# Shaping a minibinder against a secreted mycobacterial protein

The binder covered a largely helical surface on a secreted protein from Mycobacterium. At its center, one target helix displayed tyrosine, arginine, threonine and leucine side chains. Around it lay loops of mixed polar and nonpolar character and a mostly hydrophobic helical stretch near the N-terminus.

Target sequence: MTTIKVLRAAALGVLAANMTLLASTPVDAGPPDWCTSVTAPDNQLTPCYRSYTLGQSWARQAFLHETTSVGKRPRDVIGTAQQAADFCRAGLLQVPSELRPDQRAFLMGCAEVLGGLAESHGIKW

Starting binder, 85 residues: SEEEKRRRKEAMQKVFLKVVKELVKAESVEELEKAREEGKRELETWVKKNGQKFDEEDKWLAATFFDQFDLLYFLLKGALEREER

In silico complex, binder last:
Amino acid sequence: MTTIKVLRAAALGVLAANMTLLASTPVDAGPPDWCTSVTAPDNQLTPCYRSYTLGQSWARQAFLHETTSVGKRPRDVIGTAQQAADFCRAGLLQVPSELRPDQRAFLMGCAEVLGGLAESHGIKW
Amino acid sequence: SEEEKRRRKEAMQKVFLKVVKELVKAESVEELEKAREEGKRELETWVKKNGQKFDEEDKWLAATFFDQFDLLYFLLKGALEREER
């Protein structure tokens, strides 16, 4: 039961972090052309688009965790393009296989976020 | 309009928080599976009812909420299964 209490507290922390990220999310051009966002006529979100946003969300949350909770410097996490690519690939491997993520979409969303984070921290690839 | 966009985001957040609250209450894998299915249904119903009005930010938010809900489900499931062993 102690483990469940810790997970419930962590879930509330994830919700709080998501609310902060959502409040600061910039409007962008959206996913790449090969990755449409909705099906017609049902307006259901496509698996590709969900994988793209999953990669973006994972990158933001994982980078925040590494640099605040773990205490790594941004340069130690994404100091090179290869480190960023490896970080995203590790993230993809952590996605439950039952979700069947679109790997290309996930990696693109993740890399886009990490690129922005690198730039904001003065890291040049 | 700006007010309409704000109301939509608030409504979406409210539905998401509701289904997450039910998910975290589960004390067994069986309860978690039930909460997941009911939560998915509620989120999908809301998107189907309101999706015609979504702009690109609304679509992004909805996708993000579905992603987070699914990830949370699998995290909780793994923890509950480990405690049963």
């Amino acid at each position: 039961m102690t483990t469940i209490k810790v997970l419930r507290a962590a879930a509330l922390g994830v919700l709080a972090a998501n609310m902060t990220l959502l409040a600061s999310t910039p409007v962008d051009a959206g996913p790449p052309d090969w990755c449409t966002s909705v099906t017609a006529p049902d307006n259901q979100l496509t698996p590709c688009y969900r994988s793209y946003t999953l990669g973006q969300s994972w990158a933001r949350q994982a980078f925040l965790h590494e640099t605040t909770s773990v205490g790594k410097r941004p340069r130690d996490v994404i100091g090179t393009a290869q480190q960023a690519a490896d970080f995203c690939r590790a993230g993809l491997l952590q996605v439950p296989s039952e979700l069947r993520p679109d790997q290309r979409a996930f990696l693109m969303g993740c890399a886009e976020v990490l690129g922005g984070l690198a730039e904001s921290h003065g890291i040049k690839w | 309009s700006e007010e309409e966009k704000r109301r939509r985001k608030e409504a979406m957040q409210k539905v998401f928080l509701k289904v997450v609250k039910e998910l975290v209450k589960a004390e067994s894998v069986e309860e978690l599976e039930k909460a997941r299915e009911e939560g998915k249904r509620e989120l999908e119903t809301w998107v189907k009812k309101n999706g015609q009005k979504f702009d690109e930010e609304d679509k992004w938010l909805a996708a993000t909420f579905f992603d987070q809900f699914d990830l949370l489900y699998f995290l909780l499931k793994g923890a509950l299964e480990r405690e049963e062993r």

Nothing here was measured: all structures and outcomes are computed predictions.

In the starting model, the binder's third helix made most of the contacts. Its A63, F66, D67 and D70 gathered around target R50, while its F74 rested against target P96, E98 and L99. The binder's first helix met target R8, L15 and M19. Each variant was built from the running best and compared with it.

## 1. T64Y/F65W/D67T

The variant T64Y/F65W/D67T ranked worse than the starting design and was dropped. Binder D67 had formed a salt bridge with target R50 and hydrogen bonds to T53 and the L54 backbone. Binder F65 had leaned on target L22, and T64 had only grazed the surface. The variant could not be placed reliably, so crowding by the larger rings could not be distinguished from the effect of changing D67.

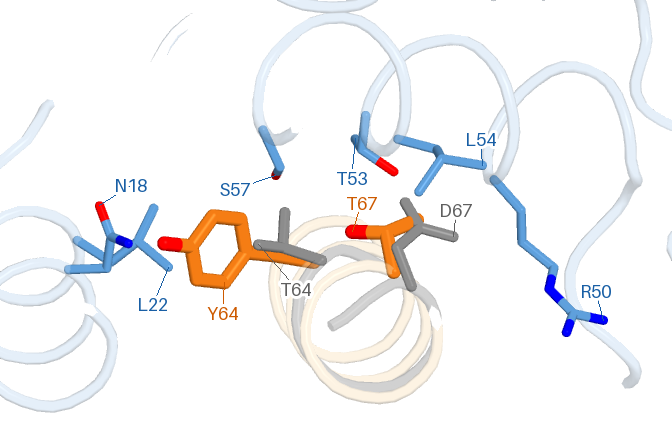
Binder D67T and T64Y near target L22, R50, T53 and L54, with old side chains gray, new ones orange and target residues blue. In every panel, a dashed line is a polar contact in that particular model; the text counts only contacts that most of the models share.

## 2. V24A/L72I/F74E

Together, V24A/L72I/F74E gave a predicted loss, leaving the starting design in place. Binder V24 had made a backbone hydrogen bond with target R8, L72 had touched target A11, and F74 had covered target P96, E98 and L99. Putting glutamate near E98 might have traded nonpolar contact for repulsion, but no dependable pose emerged, and no replacement was tested separately.

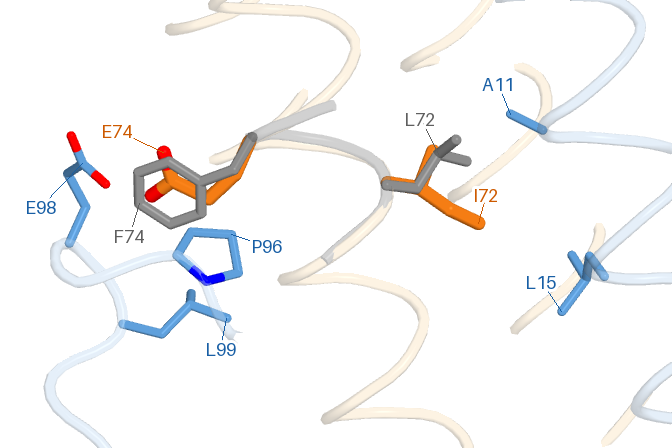
Binder F74E and L72I with target A11, L15, P96, E98 and L99.

## 3. G51I/F66Q/D67N

The combination G51I/F66Q/D67N produced a large predicted gain and became the running best. In the binder's second helix, G51 had scarcely reached target N43, whereas isoleucine nestled against the target's loop residues V38, N43, Q44 and L45. Binder Q66 kept phenylalanine's contact with target R50 but gave up L45. Binder N67 exchanged the salt bridge for hydrogen bonds to the side chain and backbone of target R50, while still engaging T53 and L54.

Elsewhere, binder E44 gained a backbone hydrogen bond with target Q44, and binder K59 picked up target S37 and L45. Both wider loop coverage and the new amides may have helped, although this variant alone could not divide the credit.

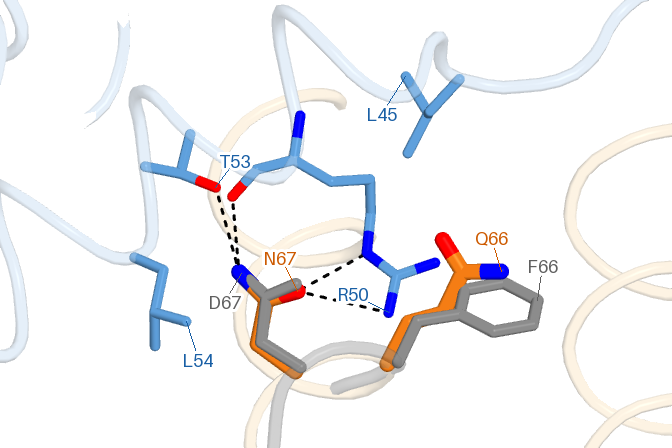
Binder D67N and F66Q beside target L45, R50, T53 and L54.

## 4. Q66D/N67Q/L76M

With Q66D/N67Q/L76M, the design ranked far worse, and the running best stood. Binder D66 formed a salt bridge with target R50, while binder D70 lost its own. The longer Q67 kept hydrogen bonds to target T53 and the R50 backbone, but not to the arginine side chain. Binder residue 76 switched from target L7 to R8. A disturbed network around R50 is a plausible cause, though the replacements were not separated.

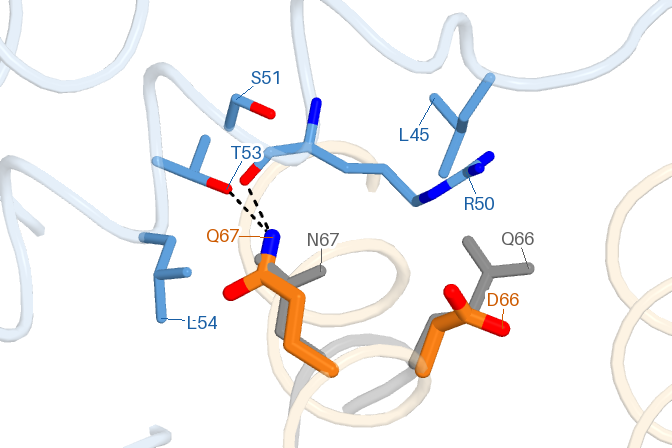
Binder N67Q and Q66D among target L45, R50, S51, T53 and L54.

## 5. Q66F

Restoring phenylalanine through Q66F was predicted to be harmful, so glutamine stayed. The ring touched target R50 and regained L45, while binder Q13 lost contact with target L22. Added local contact thus brought no overall benefit, suggesting that glutamine had contributed to the gain in variant 3.

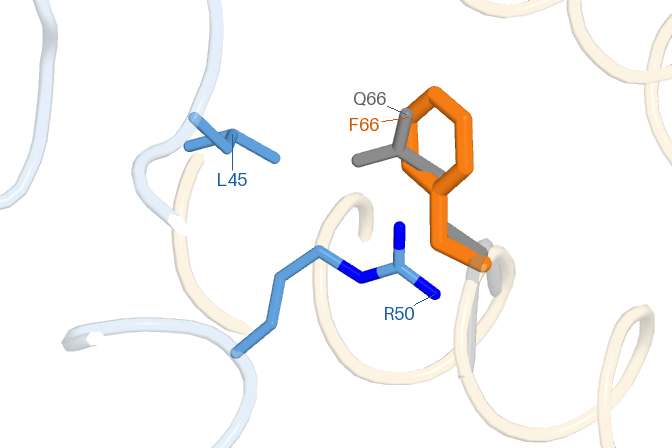
Binder Q66F next to target L45 and R50.

## 6. N67E

The replacement N67E underperformed in silico and was set aside. Glutamate formed a salt bridge with target R50 but lacked asparagine's hydrogen bonds to the R50 backbone and T53. Binder contacts with target N18, L21 and L22 also slipped away. An amide can both donate and accept hydrogen bonds, whereas a carboxylate only accepts, which may explain why charge pairing did not compensate.

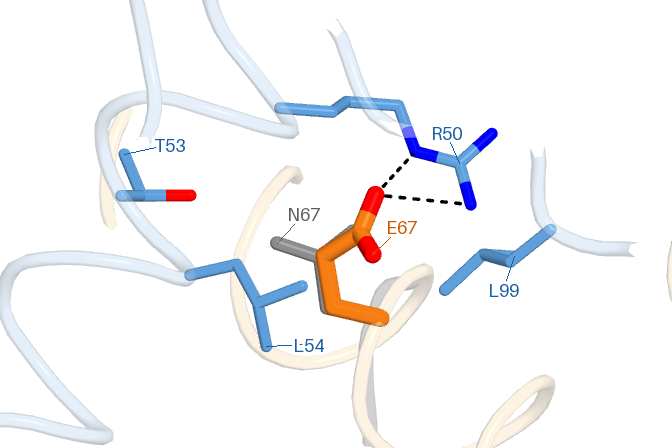
Binder N67E with target R50, T53, L54 and L99.

## 7. A63N

A63N brought a large predicted loss and was not kept. The binder's alanine had fitted against target Y49 and T53, and with asparagine there the complex had no trustworthy arrangement. The space probably suited a methyl group and could not accommodate a larger, polar side chain.

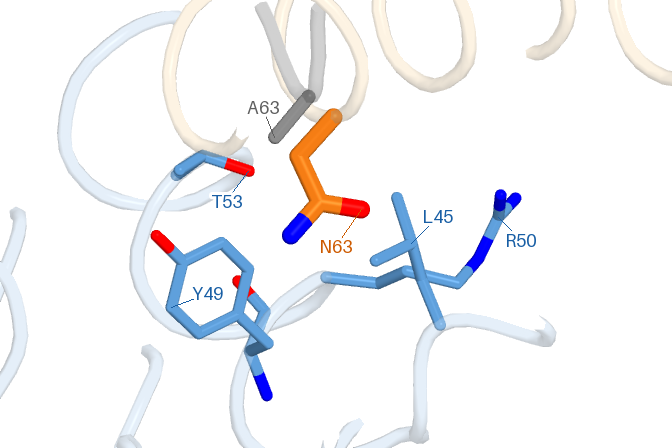
Binder A63N amid target L45, Y49, R50 and T53.

## 8. Q66W

The Q66W variant ranked far worse, and glutamine was retained. Tryptophan still lay against target R50, but contacts changed farther away: the binder's first helix lost contacts with target L15, N18 and L22, as new ones formed at M19 and from binder T64 to L22. As with phenylalanine, a bulky ring here may have altered how the binder was seated.

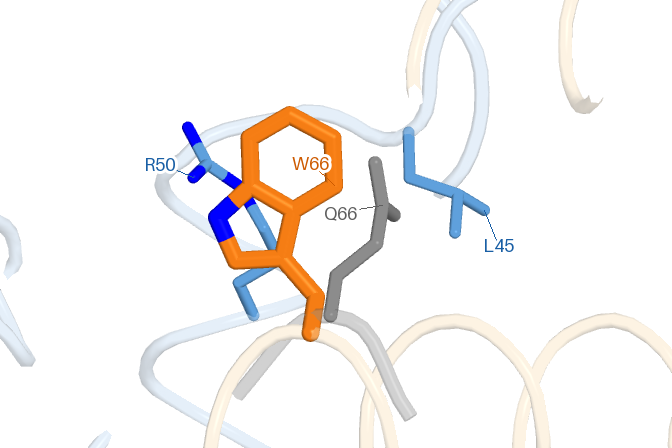
Binder Q66W alongside target L45 and R50.

## 9. W60K

W60K outperformed the running best in silico and was carried forward. In the binder's third helix, tryptophan had touched target L21 and hydrogen-bonded to Q56. Lysine instead lay along target P26 and formed a salt bridge with D28, preserving the backbone hydrogen bond with Y49. Binder A63 and Q66 gained interactions with target R50, and binder L71 reached target P96.

These additions apparently outweighed the like charge of nearby target R60 and several lost contacts, including the hydrogen bond from binder N67 to target T53.

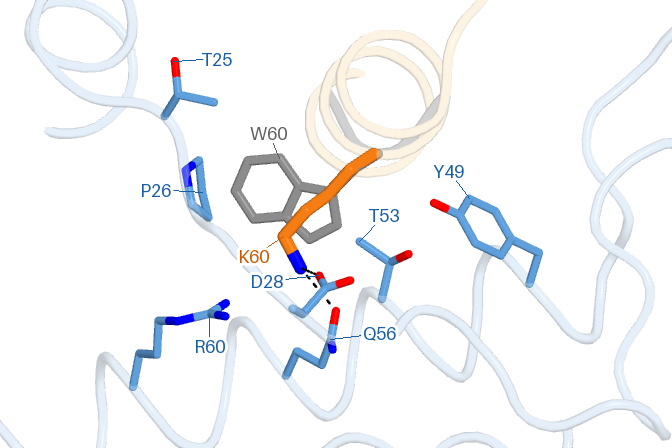
Binder W60K with target P26, D28, Y49, Q56 and R60.

## 10. K25E

K25E was predicted to be harmless but offered no clear gain, so it was not adopted. The lysine, in the binder's first helix, had no consistent partner on the target, and glutamate only brushed target R8. The position seemed too peripheral for a charge reversal to matter.

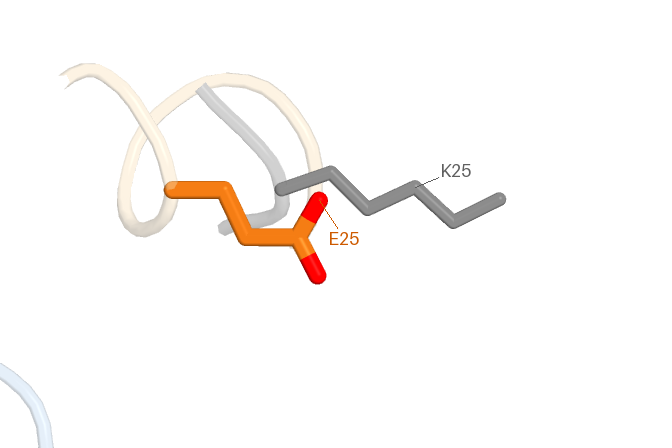
Binder K25E, with no target residue near enough to draw.

## 11. E57D

With E57D, the ranking stayed about level and the running best was unchanged. This residue in the binder's third helix swapped a glancing contact with target T25 for one with V27, and binder V24 gained contact with target R8. Shortening a loosely engaged side chain while keeping its charge apparently cost little.

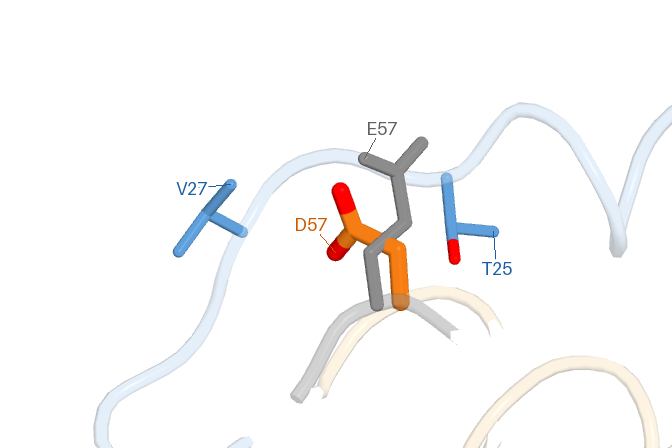
Binder E57D near target T25 and V27.

## 12. Q13F

Q13F was neutral in silico and was left out. The binder's glutamine had no lasting target contact in the running best, while phenylalanine settled against target M19. Aromatic rings often pair well with methionine, so the contacts did not explain the absence of a gain.

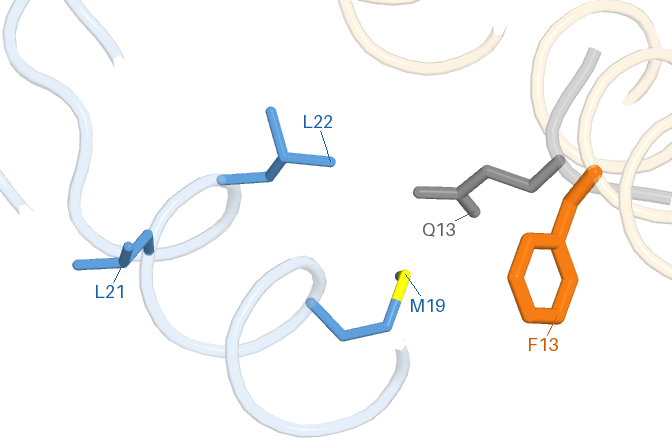
Binder Q13F beside target M19, L21 and L22.

## 13. K25E/E56A/L71M

The variant K25E/E56A/L71M ranked about the same as the running best and did not replace it. Binder E25 and A56 only skimmed target R8 and Y49, respectively, and M71 preserved leucine's contact with target P96. The binder's first helix added contacts with target L15 and R8. Peripheral changes combined with a conservative hydrophobic swap plausibly left the main interface intact.

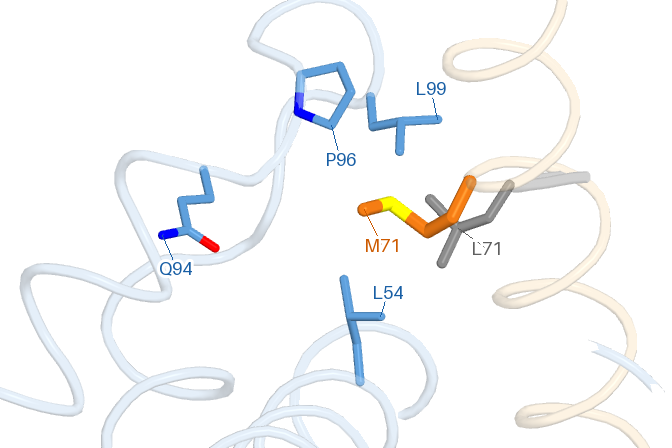
Binder L71M with target L54, Q94, P96 and L99.

## 14. N67D

Returning to aspartate through N67D caused a large predicted loss, so asparagine remained. A salt bridge replaced the hydrogen bonds to the side chain and backbone of target R50. The binder also shifted, and its E44 and I51 lost touch with target Q44. Because the two side chains are nearly the same size, this comparison pointed to the neutral amide as the useful feature.

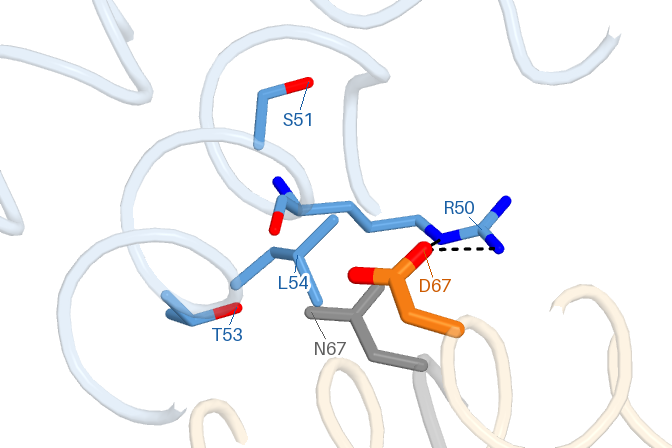
Binder N67D among target R50, S51, T53 and L54.

## 15. A62Q

A62Q was predicted to be very harmful and was discarded. The alanine, in the binder's third helix, had made only faint contact with target L45, and the variant yielded no reliable pose. A lightly contacting residue may still have little room to grow, although the contacts could not establish the cause.

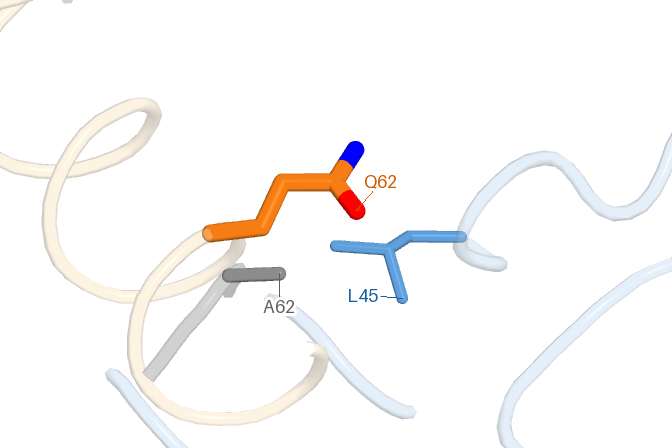
Binder A62Q next to target L45.

## 16. F16Q/A62N/A63D

F16Q/A62N/A63D underperformed by a wide margin in silico and was rejected. Binder F16 had lacked a stable target contact, A62 had bordered target L45, and A63 had sat against target Y49, R50 and T53. The variant's placement was uncertain. Its loss was consistent with earlier enlargements of either alanine, but could not be assigned to one replacement.

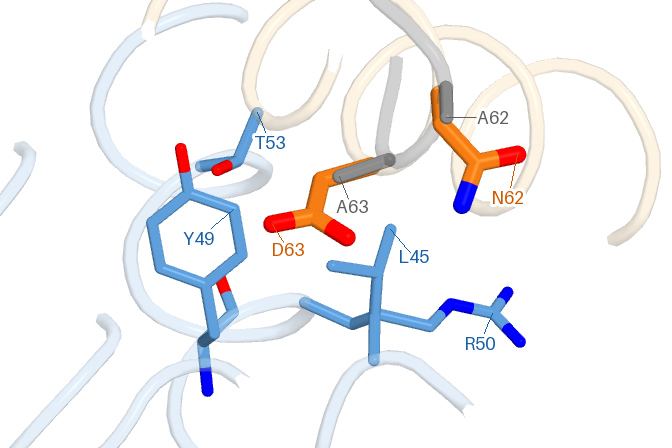
Binder A63D and A62N, overlaid on the earlier design's pose, with target L45, Y49, R50 and T53.

## 17. A62I

A62I ranked worse, and alanine was kept. Isoleucine made fuller contact with target L45, and binder L76 gained contact with target L7, so the contacts alone did not explain the loss. Since glutamine had also fared poorly here, added bulk or the loss of alanine's strong helix preference may have been responsible.

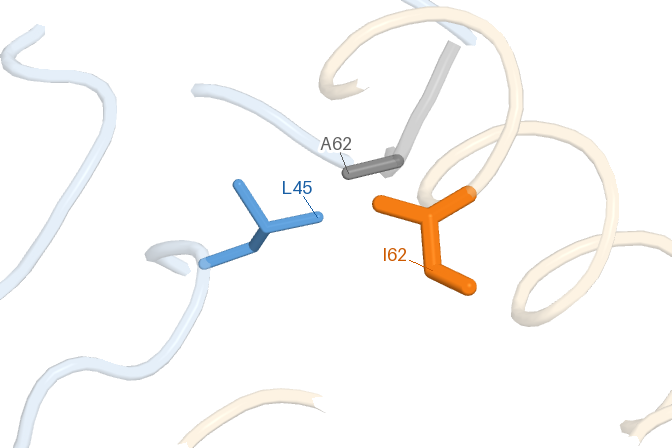
Binder A62I beside target L45.

## What this target wants from a binder

The best design overall was variant 9, which carried G51I/W60K/F66Q/D67N. It ranked far better than the start, and its interface was predicted with confidence.

Final binder: SEEEKRRRKEAMQKVFLKVVKELVKAESVEELEKAREEGKRELETWVKKNIQKFDEEDKKLAATFQNQFDLLYFLLKGALEREER

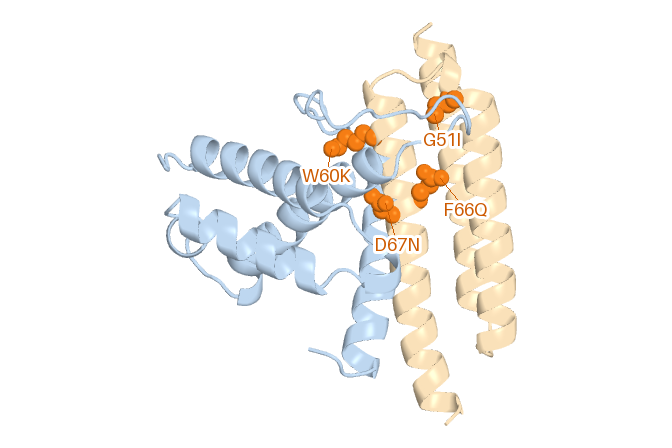
The whole final complex, with the target pale blue, the binder pale orange and side chains that differ from the start shown as orange spheres.

The predictions favored a binder helix organized around target R50, with glutamine at binder position 66, asparagine at 67 and a salt bridge from D70. Aromatic rings at 66 and acids at 67 were disfavored, even when they added packing or a charge pair. Alanine was preferred at binder positions 62 and 63, where every variant with a larger side chain ranked lower.

Around that center, the predictions favored lysine over tryptophan at binder position 60, within reach of target D28. The best model also placed binder I51 against target V38 and N43 to L45, and binder L71 and F74 on the patch around target P96. Hydrophobic side chains appeared to suit these sites, though none was tested alone. Replacements at binder positions 13, 25 and 57 made little difference. Overall, the predictions favored keeping the central alanines and amides, and avoiding extra bulk or negative charge beside the target's R50.